Client: The target is a TH1 domain-containing protein from Mesangiospermae: MKRRILVITDFALYLVDPDADILKRRIALAAVDKLCISKLSDNFFAIIVPTEYDCLMASTRKKEIVDVIIKAIKSTSEYEPQVASSKRFEYHAAAEVIKEVEFEEAEGGVKTRITHKAKS

The starting design is a 69-residue minibinder: SWEDEERALVRDFLRAARKVLKGRYLKDGEASPETPVVVLAVARSPELREAVRRLDEALARRAAALAAQ

In silico complex, binder last:
Amino acid sequence: MKRRILVITDFALYLVDPDADILKRRIALAAVDKLCISKLSDNFFAIIVPTEYDCLMASTRKKEIVDVIIKAIKSTSEYEPQVASSKRFEYHAAAEVIKEVEFEEAEGGVKTRITHKAKS
Amino acid sequence: SWEDEERALVRDFLRAARKVLKGRYLKDGEASPETPVVVLAVARSPELREAVRRLDEALARRAAALAAQ
């Protein structure tokens, strides 16, 4: 399990590895196109960054995180980011890597499946 | 070295972020090995804001230096 600290500022998101003291990623808020979530009880959300690559993350505070990111983008730009809600969505885990995450209600909670997709 | 400077700046950044998270730092639920589990820190404290400023300034200096090569 990878643990990161997500710091949200007026201008950017910072993903930091607290064990190694390394900045893993900085995403300018202006580069965020949309957020992808499911409305199920899962903890996942994705940040879509078309000029780089996307980021799938998990947190029990996903609702708060999504709200803070949306508000930060609105306060600093002329556009409102889209929030796409789906039980299945694609994301670019790296520049040349496309993945699909799928959420399914089942006994005992939400099952999550992540699969590699063919390049488009 | 640049790596040493970045590590020191990130360490200060993390120290400040952990102070903001104190009392609210919870271990999140399960995630896949490929999916990071994140803990939210909003840059509200003056100490965290200053650490962010210093980190961003250093990142900008490095980007400018690389562009000059």
């Amino acid at each position: 399990m990878k643990r990161r600290i997500l710091v949200i500022t007026d201008f950017a998101l910072y993903l930091v590895d607290p064990d190694a003291d390394i900045l893993k990623r900085r995403i300018a808020l202006a580069a965020v196109d949309k957020l992808c979530i499911s409305k199920l009880s899962d903890n996942f959300f994705a940040i879509i960054v078309p000029t780089e690559y996307d980021c799938l993350m998990a947190s029990t505070r996903k609702k708060e995180i999504v709200d803070v990111i949306i508000k930060a983008i609105k306060s600093t730009s002329e556009y409102e980011p889209q929030v796409a809600s789906s039980k299945r969505f694609e994301y670019h885990a790296a520049a040349e890597v496309i993945k699909e995450v799928e959420f399914e209600e089942a006994e005992g909670g939400v099952k999550t499946r992540i699969t590699h997709k063919a390049k488009s | 070295s640049w790596e040493d400077e970045e590590r020191a700046l990130v360490r200060d950044f993390l120290r400040a972020a952990r102070k903001v998270l104190k009392g609210r730092y919870l271990k999140d639920g399960e995630a896949s090995p490929e999916t990071p589990v994140v803990v939210l820190a909003v840059a509200r404290s003056p100490e965290l804001r200053e650490a962010v400023r210093r980190l961003d300034e250093a990142l900008a200096r490095r980007a400018a230096a690389l562009a000059a090569q």

How do they meet?

Consultant: The binder's strand, around V37 to A41, pairs with the target backbone from K2 to I8. Its first helix covers target V16 to L23, its second lies against target Y14 and R26, and a loop reaches target F44 and T60. All structures and effects here come from comparing computed models, not from measurement.

Client: Does the binder mutant L14Y+L55F weaken or strengthen the association?

Consultant: It is predicted to weaken it greatly. Binder L14 sits among target I5, V16, P18 and D21, while binder L55 rests on target Y14. With both enlarged to aromatics, no reliable pose emerges. Crowding is plausible, but neither swap can be singled out.

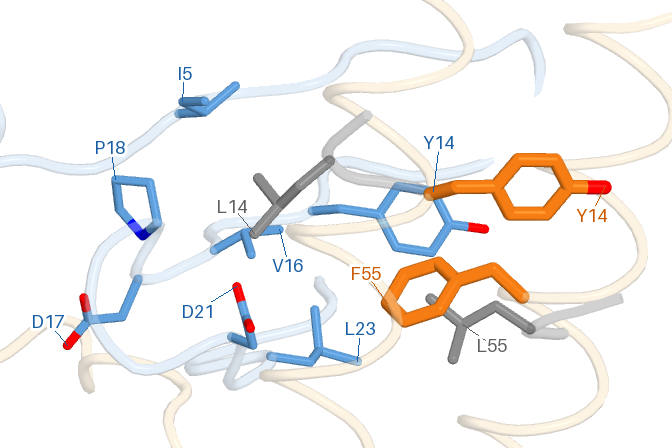
L14Y+L55F overlaid on the earlier pose near target I5, Y14 and V16, with old side chains gray, new ones orange and target residues blue. Dashes in these pictures mark polar contacts in a single prediction; the text goes by what most predictions agree on, which may be fewer bonds.

Client: Does D56Y weaken binding?

Consultant: Yes, severely, in the prediction. On the binder's second helix, D56 hydrogen-bonds to target Y14 and forms a salt bridge with target R26. The mutant has no dependable placement, probably because a bulky, neutral tyrosine cannot reproduce that pairing.

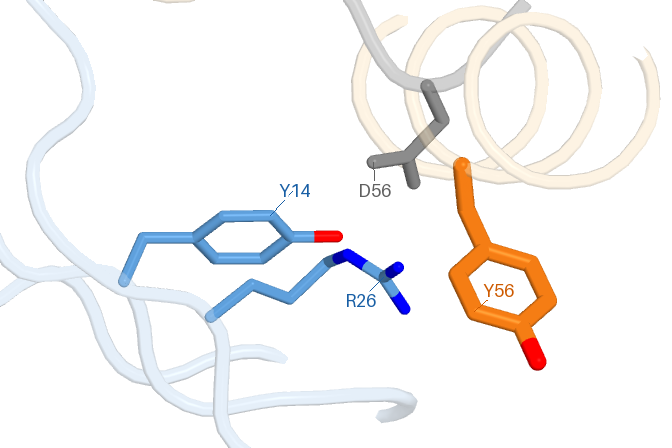
D56Y beside target Y14 and R26.

Client: Is binding enhanced by D28P+L40F?

Consultant: Yes, predicted binding is enhanced, making this the best design so far. In the binder's strand, F40 keeps leucine's contacts with target I8, R61, E64 and I65 and adds L6. The loop proline gives up a hydrogen bond to target T60. Fuller packing by the ring may explain the gain, though the swaps come together.

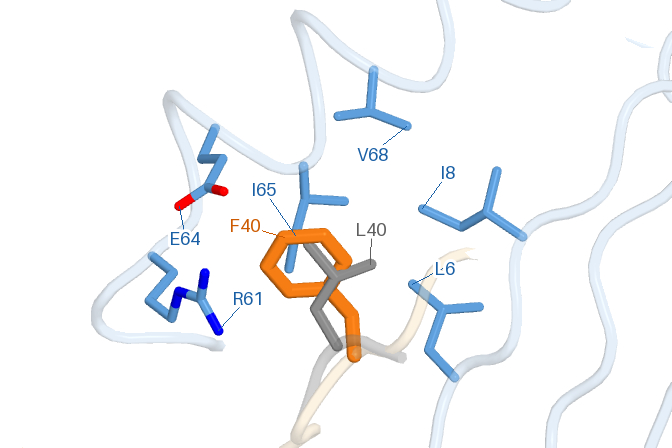
L40F among target L6, I8, R61, E64 and I65.

Client: How would binding shift if that design took on L55Y?

Consultant: It is not expected to shift. This second-helix side chain moves from target Y14 to L23, while binder L59 loses that same L23 contact. It looks like an even trade, and leucine stays.

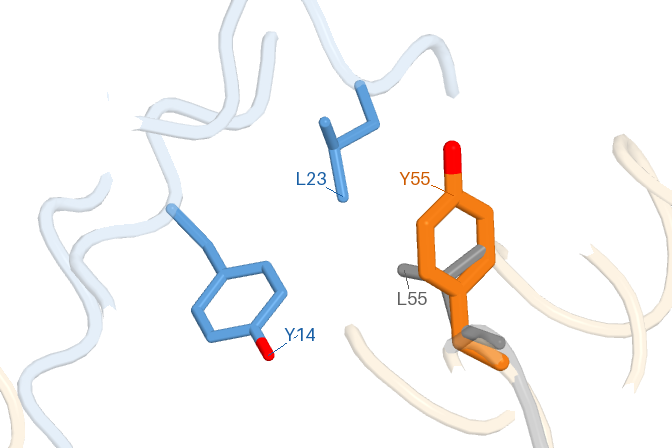
L55Y near target Y14 and L23.

Client: Does L48A+L59M leave binding intact?

Consultant: No, it impairs modelled binding. Alanine loses binder L48's faint contact with target V7, and residue 59 switches from target L23 to R26. The binder also shifts, and its first helix loses contacts with target A20 to I22, so the cost may arise away from either swap.

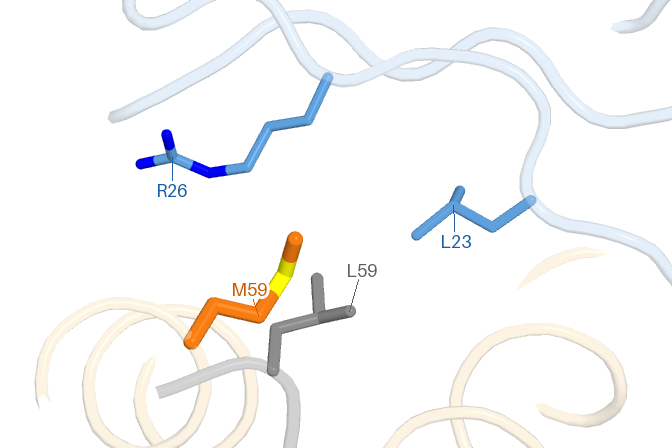
L59M with target L23 and R26.

Client: Does A31G leave affinity unchanged?

Consultant: No, predicted affinity actually increases, and G31 joins the best design so far. This binder loop residue only grazes target F44 before and M1 after, so the contacts don't explain the gain.

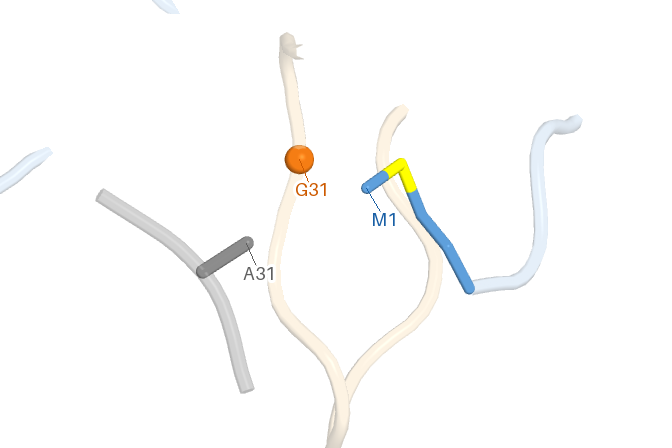
A31G near target M1, with the old binder overlaid on the new pose.

Client: Does E34N+V38R weaken or strengthen the association?

Consultant: It weakens it sharply in the model. Binder V38 nestles against target R4, L6 and M57 and hydrogen-bonds to A58 and S59. Arginine makes only a backbone bond to target R4, suggesting that a long, charged chain fits poorly here. Binder residue 34 is peripheral in both forms, but could contribute.

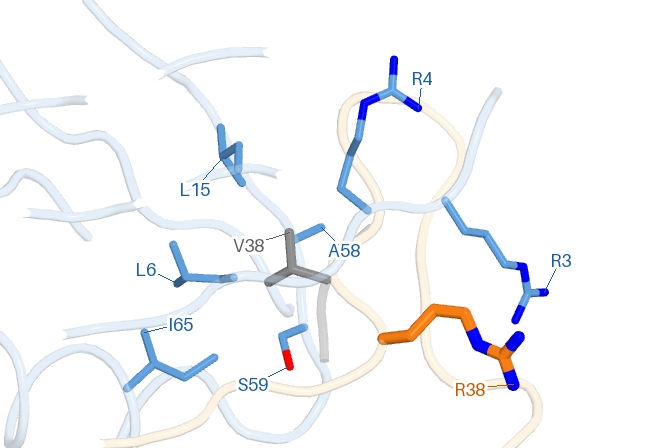
V38R among target R4, L6, A58 and S59.

Client: Does D56M+L59W weaken binding?

Consultant: Yes, a large loss is predicted, with no trustworthy pose. Methionine lacks the carboxylate that engages target Y14 and R26, and tryptophan adds bulk where leucine meets target L23. Either could be responsible.

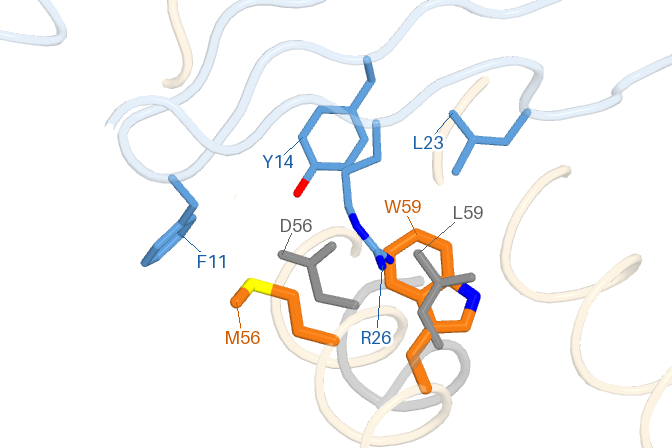
D56M+L59W near target Y14, L23 and R26.

Client: Is binding enhanced by L14M+A41L?

Consultant: No, computed binding is diminished. Binder M14 keeps leucine's partners and adds target I5, while binder L41 keeps its backbone bonds and adds target V7. Elsewhere, binder L59 loses target L23, and the salt bridge to target D21 passes from binder R11 to R18. These contacts don't clearly explain the decline.

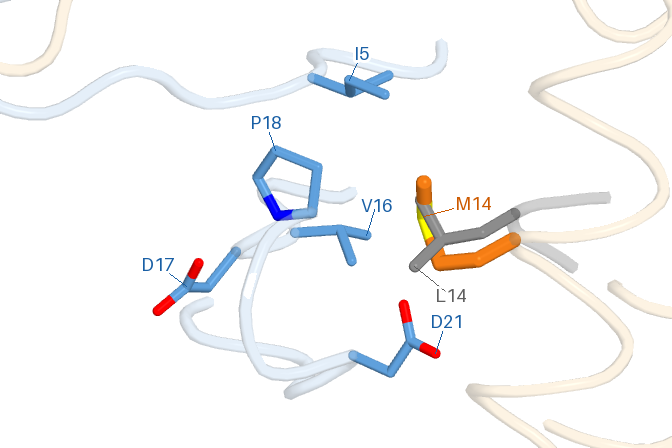
L14M among target I5, V16, P18 and D21.

Client: How would binding shift with V10W+E34I?

Consultant: It would be expected to weaken greatly. Binder V10 lies against target D21 and I22, whereas tryptophan meets V7, and the loop isoleucine picks up target K2. The pose moves, and binder F13 and L14 both lose target V16. The large ring may be displacing the first helix.

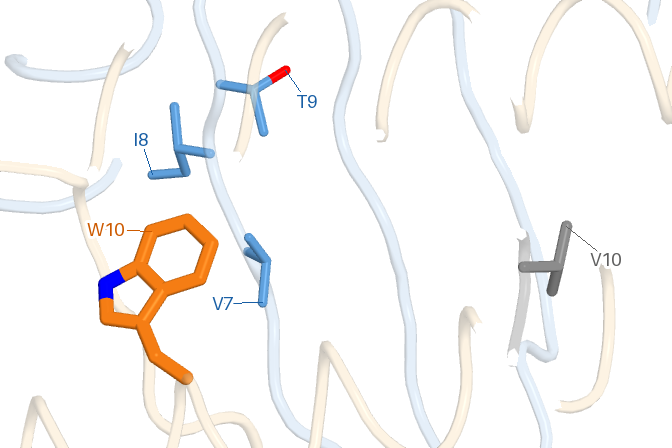
V10W near target V7, I8 and T9, with the old binder overlaid on the new pose.

Client: Does L14V+L59M leave binding intact?

Consultant: Yes, predicted binding is essentially untouched. Binder V14 still covers target V16 and P18, though not D21, and binder M59 spans target L23 and R26. Both seem to preserve enough nonpolar packing, but neither is carried forward.

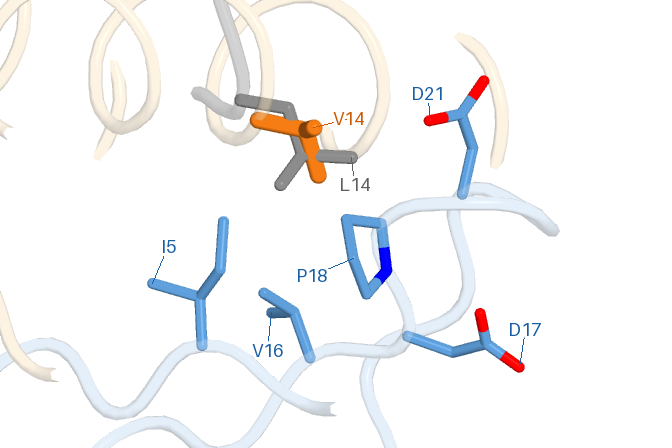
L14V beside target V16, P18 and D21.

Client: Does V37W leave affinity intact?

Consultant: Yes, modelled affinity is intact. This binder strand position keeps its backbone bonds to target K2 and R4. The ring adds contacts with target N43, A58 and S59 without benefit, so the backbone may matter most here. Valine stays.

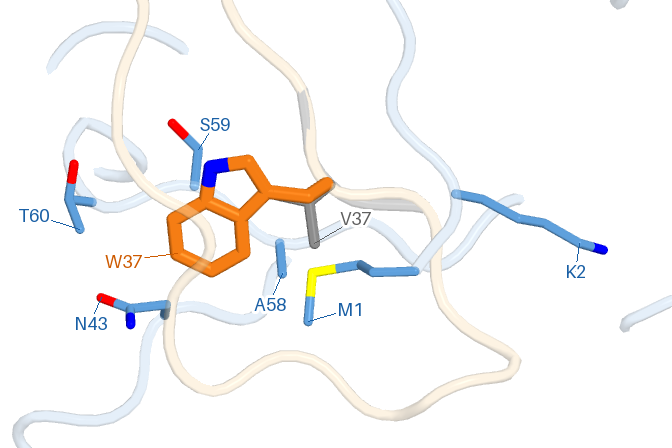
V37W with target K2, N43, A58 and S59.

Client: Does L26K weaken or strengthen the association?

Consultant: Neither, by the prediction. In the binder's loop, L26 leans on target R3, while lysine finds no lasting partner. That contact appears dispensable, and the swap is not kept.

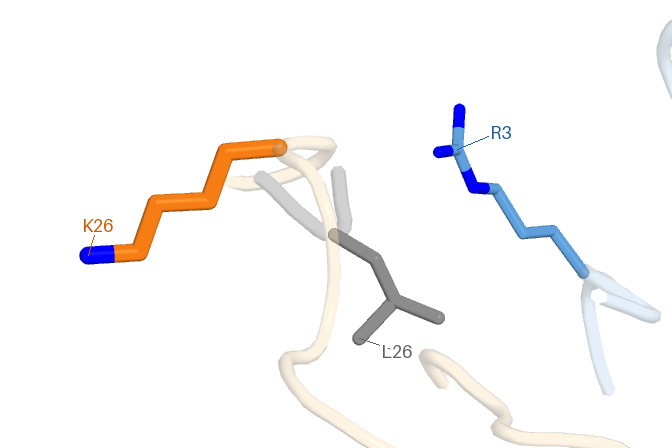
L26K near target R3.

Client: Does R7H+F40V weaken binding?

Consultant: Yes, predicted binding falls steeply. Valine retains target I8 and I65 but loses L6, R61 and E64, probably underfilling the pocket. On the binder's first helix, histidine trades arginine's hydrogen bond to the target A20 backbone for contact with target D21, which may also cost something.

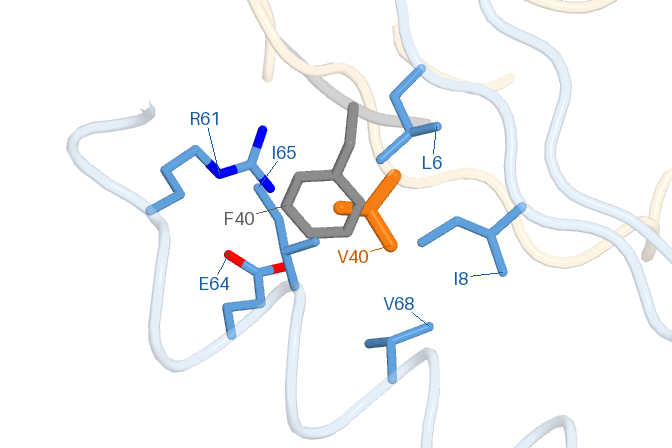
F40V among target L6, I8, R61, E64 and I65.

Client: Is binding enhanced by V10R+F40Y?

Consultant: No, it is greatly diminished in the model, which cannot place the binder with confidence. Arginine puts length and charge where valine meets target D21 and I22, and tyrosine brings a hydroxyl to the pocket around target L6, I8 and I65. Either might disrupt the fit.

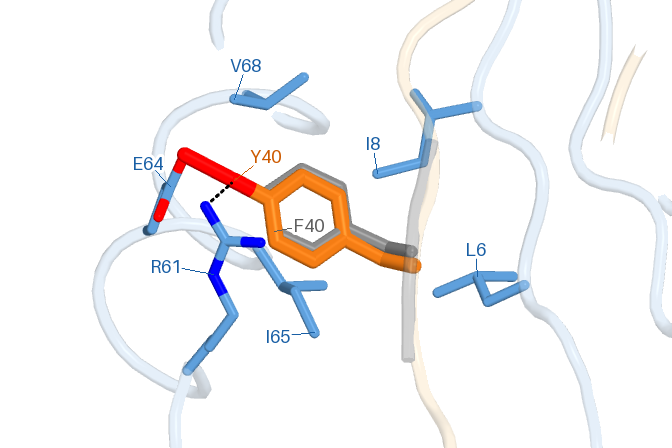
F40Y with target L6, I8, E64 and I65.

Client: How would binding shift with A41V+D56H?

Consultant: The prediction is much weaker binding, without a settled pose. Histidine removes the negative charge facing target R26, echoing the other losses at binder position 56. Valine also adds branching where binder A41 pairs with target L6 and I8, so the cause may be shared.

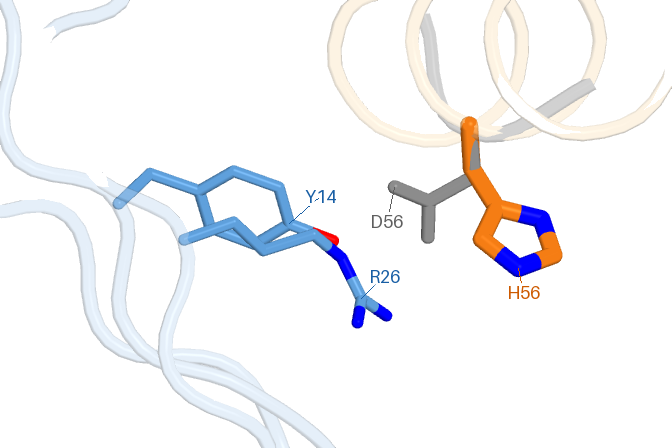
D56H overlaid on the earlier pose beside target Y14 and R26.

Client: Does G31Y+V39R leave binding intact?

Consultant: Yes, and it improves predicted binding greatly, so both enter the best design so far. Binder Y31 rests against target M1, which glycine only brushes. Binder R39 keeps the backbone bonds to target R4 and L6 but loses valine's contact with I5. Elsewhere, binder L14 picks up target I5, and binder K22 forms a salt bridge with target E64, although it replaces binder R24 near the like-charged target R61. The gain may reflect a resettled loop, and neither swap can take sole credit.

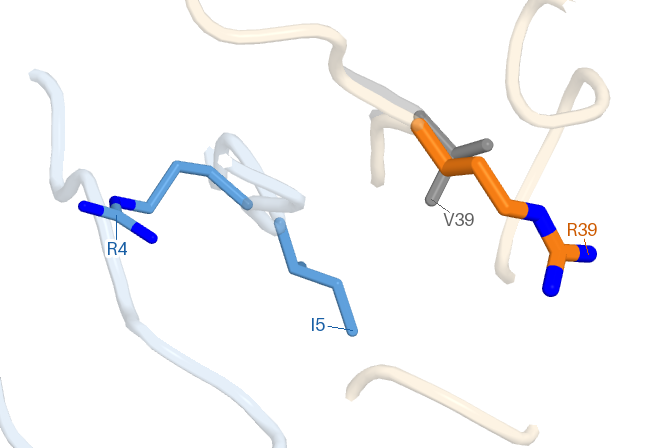
V39R beside target R4 and I5.

Client: Does L21V+A43S leave affinity intact?

Consultant: Yes, computed affinity holds. The shorter binder V21 draws back from target I5, while binder S43 keeps alanine's backbone bond to target I8 and contact with T9. These modest changes seem tolerated, but are not adopted.

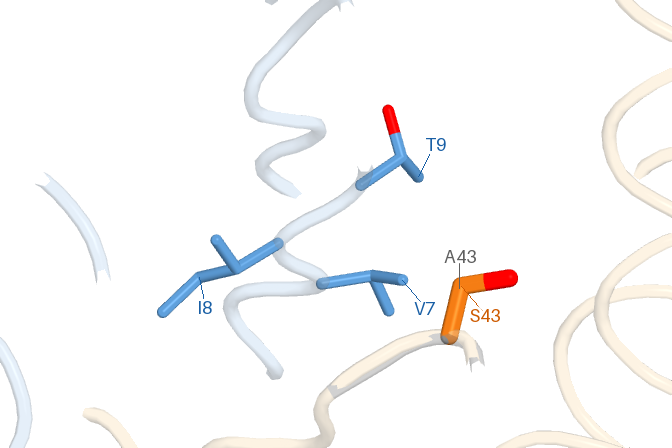
A43S near target V7, I8 and T9.

Client: Does R7L+L26Q weaken or strengthen the association?

Consultant: It is predicted to do neither. Binder R7 only skims the target in this design, as does leucine. Binder L26 now lies across target N43, A58, S59 and T60, and glutamine retains only T60, again suggesting a tolerant position. Neither swap is kept.

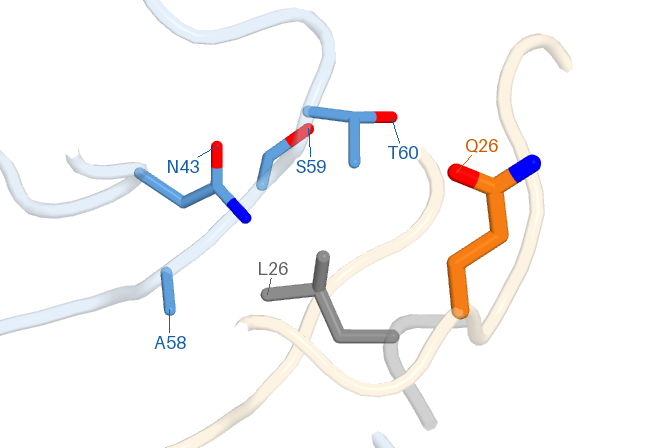
L26Q with target N43, A58, S59 and T60.

Client: Which design is best overall?

Consultant: The one carrying D28P+A31Y+V39R+L40F, predicted to bind far better than the start: SWEDEERALVRDFLRAARKVLKGRYLKPGEYSPETPVVRFAVARSPELREAVRRLDEALARRAAALAAQ

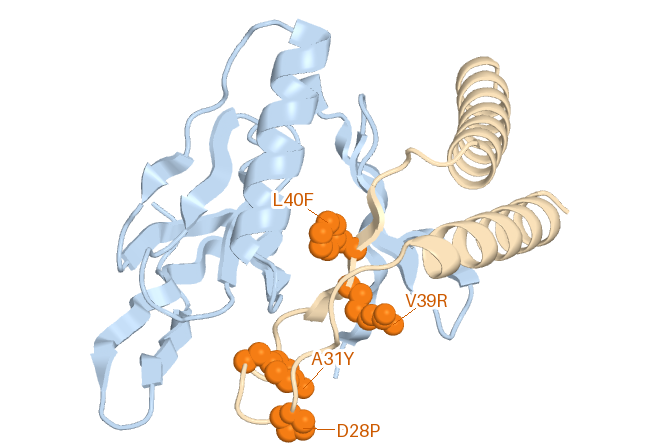
The whole final complex, with the target pale blue, the binder pale orange and side chains that differ from the start as orange spheres.

Client: What does this target want from a binder?

Consultant: The predictions favor a binder strand paired with target K2 to I8, with a compact nonpolar residue at binder position 38 and phenylalanine at 40. On the binder's helices, they favor a small hydrophobe at 10, F13 and an aliphatic residue at 14 over target V16, and aspartate at 56 facing target Y14 and R26. Binder Y31 and R39 are favored as a pair, while positions 26, 37 and 55 allow some variety.

They argue against replacing binder D56. With less certainty, because those swaps come in pairs, they also disfavor bulk or charge at binder positions 10 and 38, an aromatic at 14, larger residues at 41, and a smaller or more polar side chain at 40.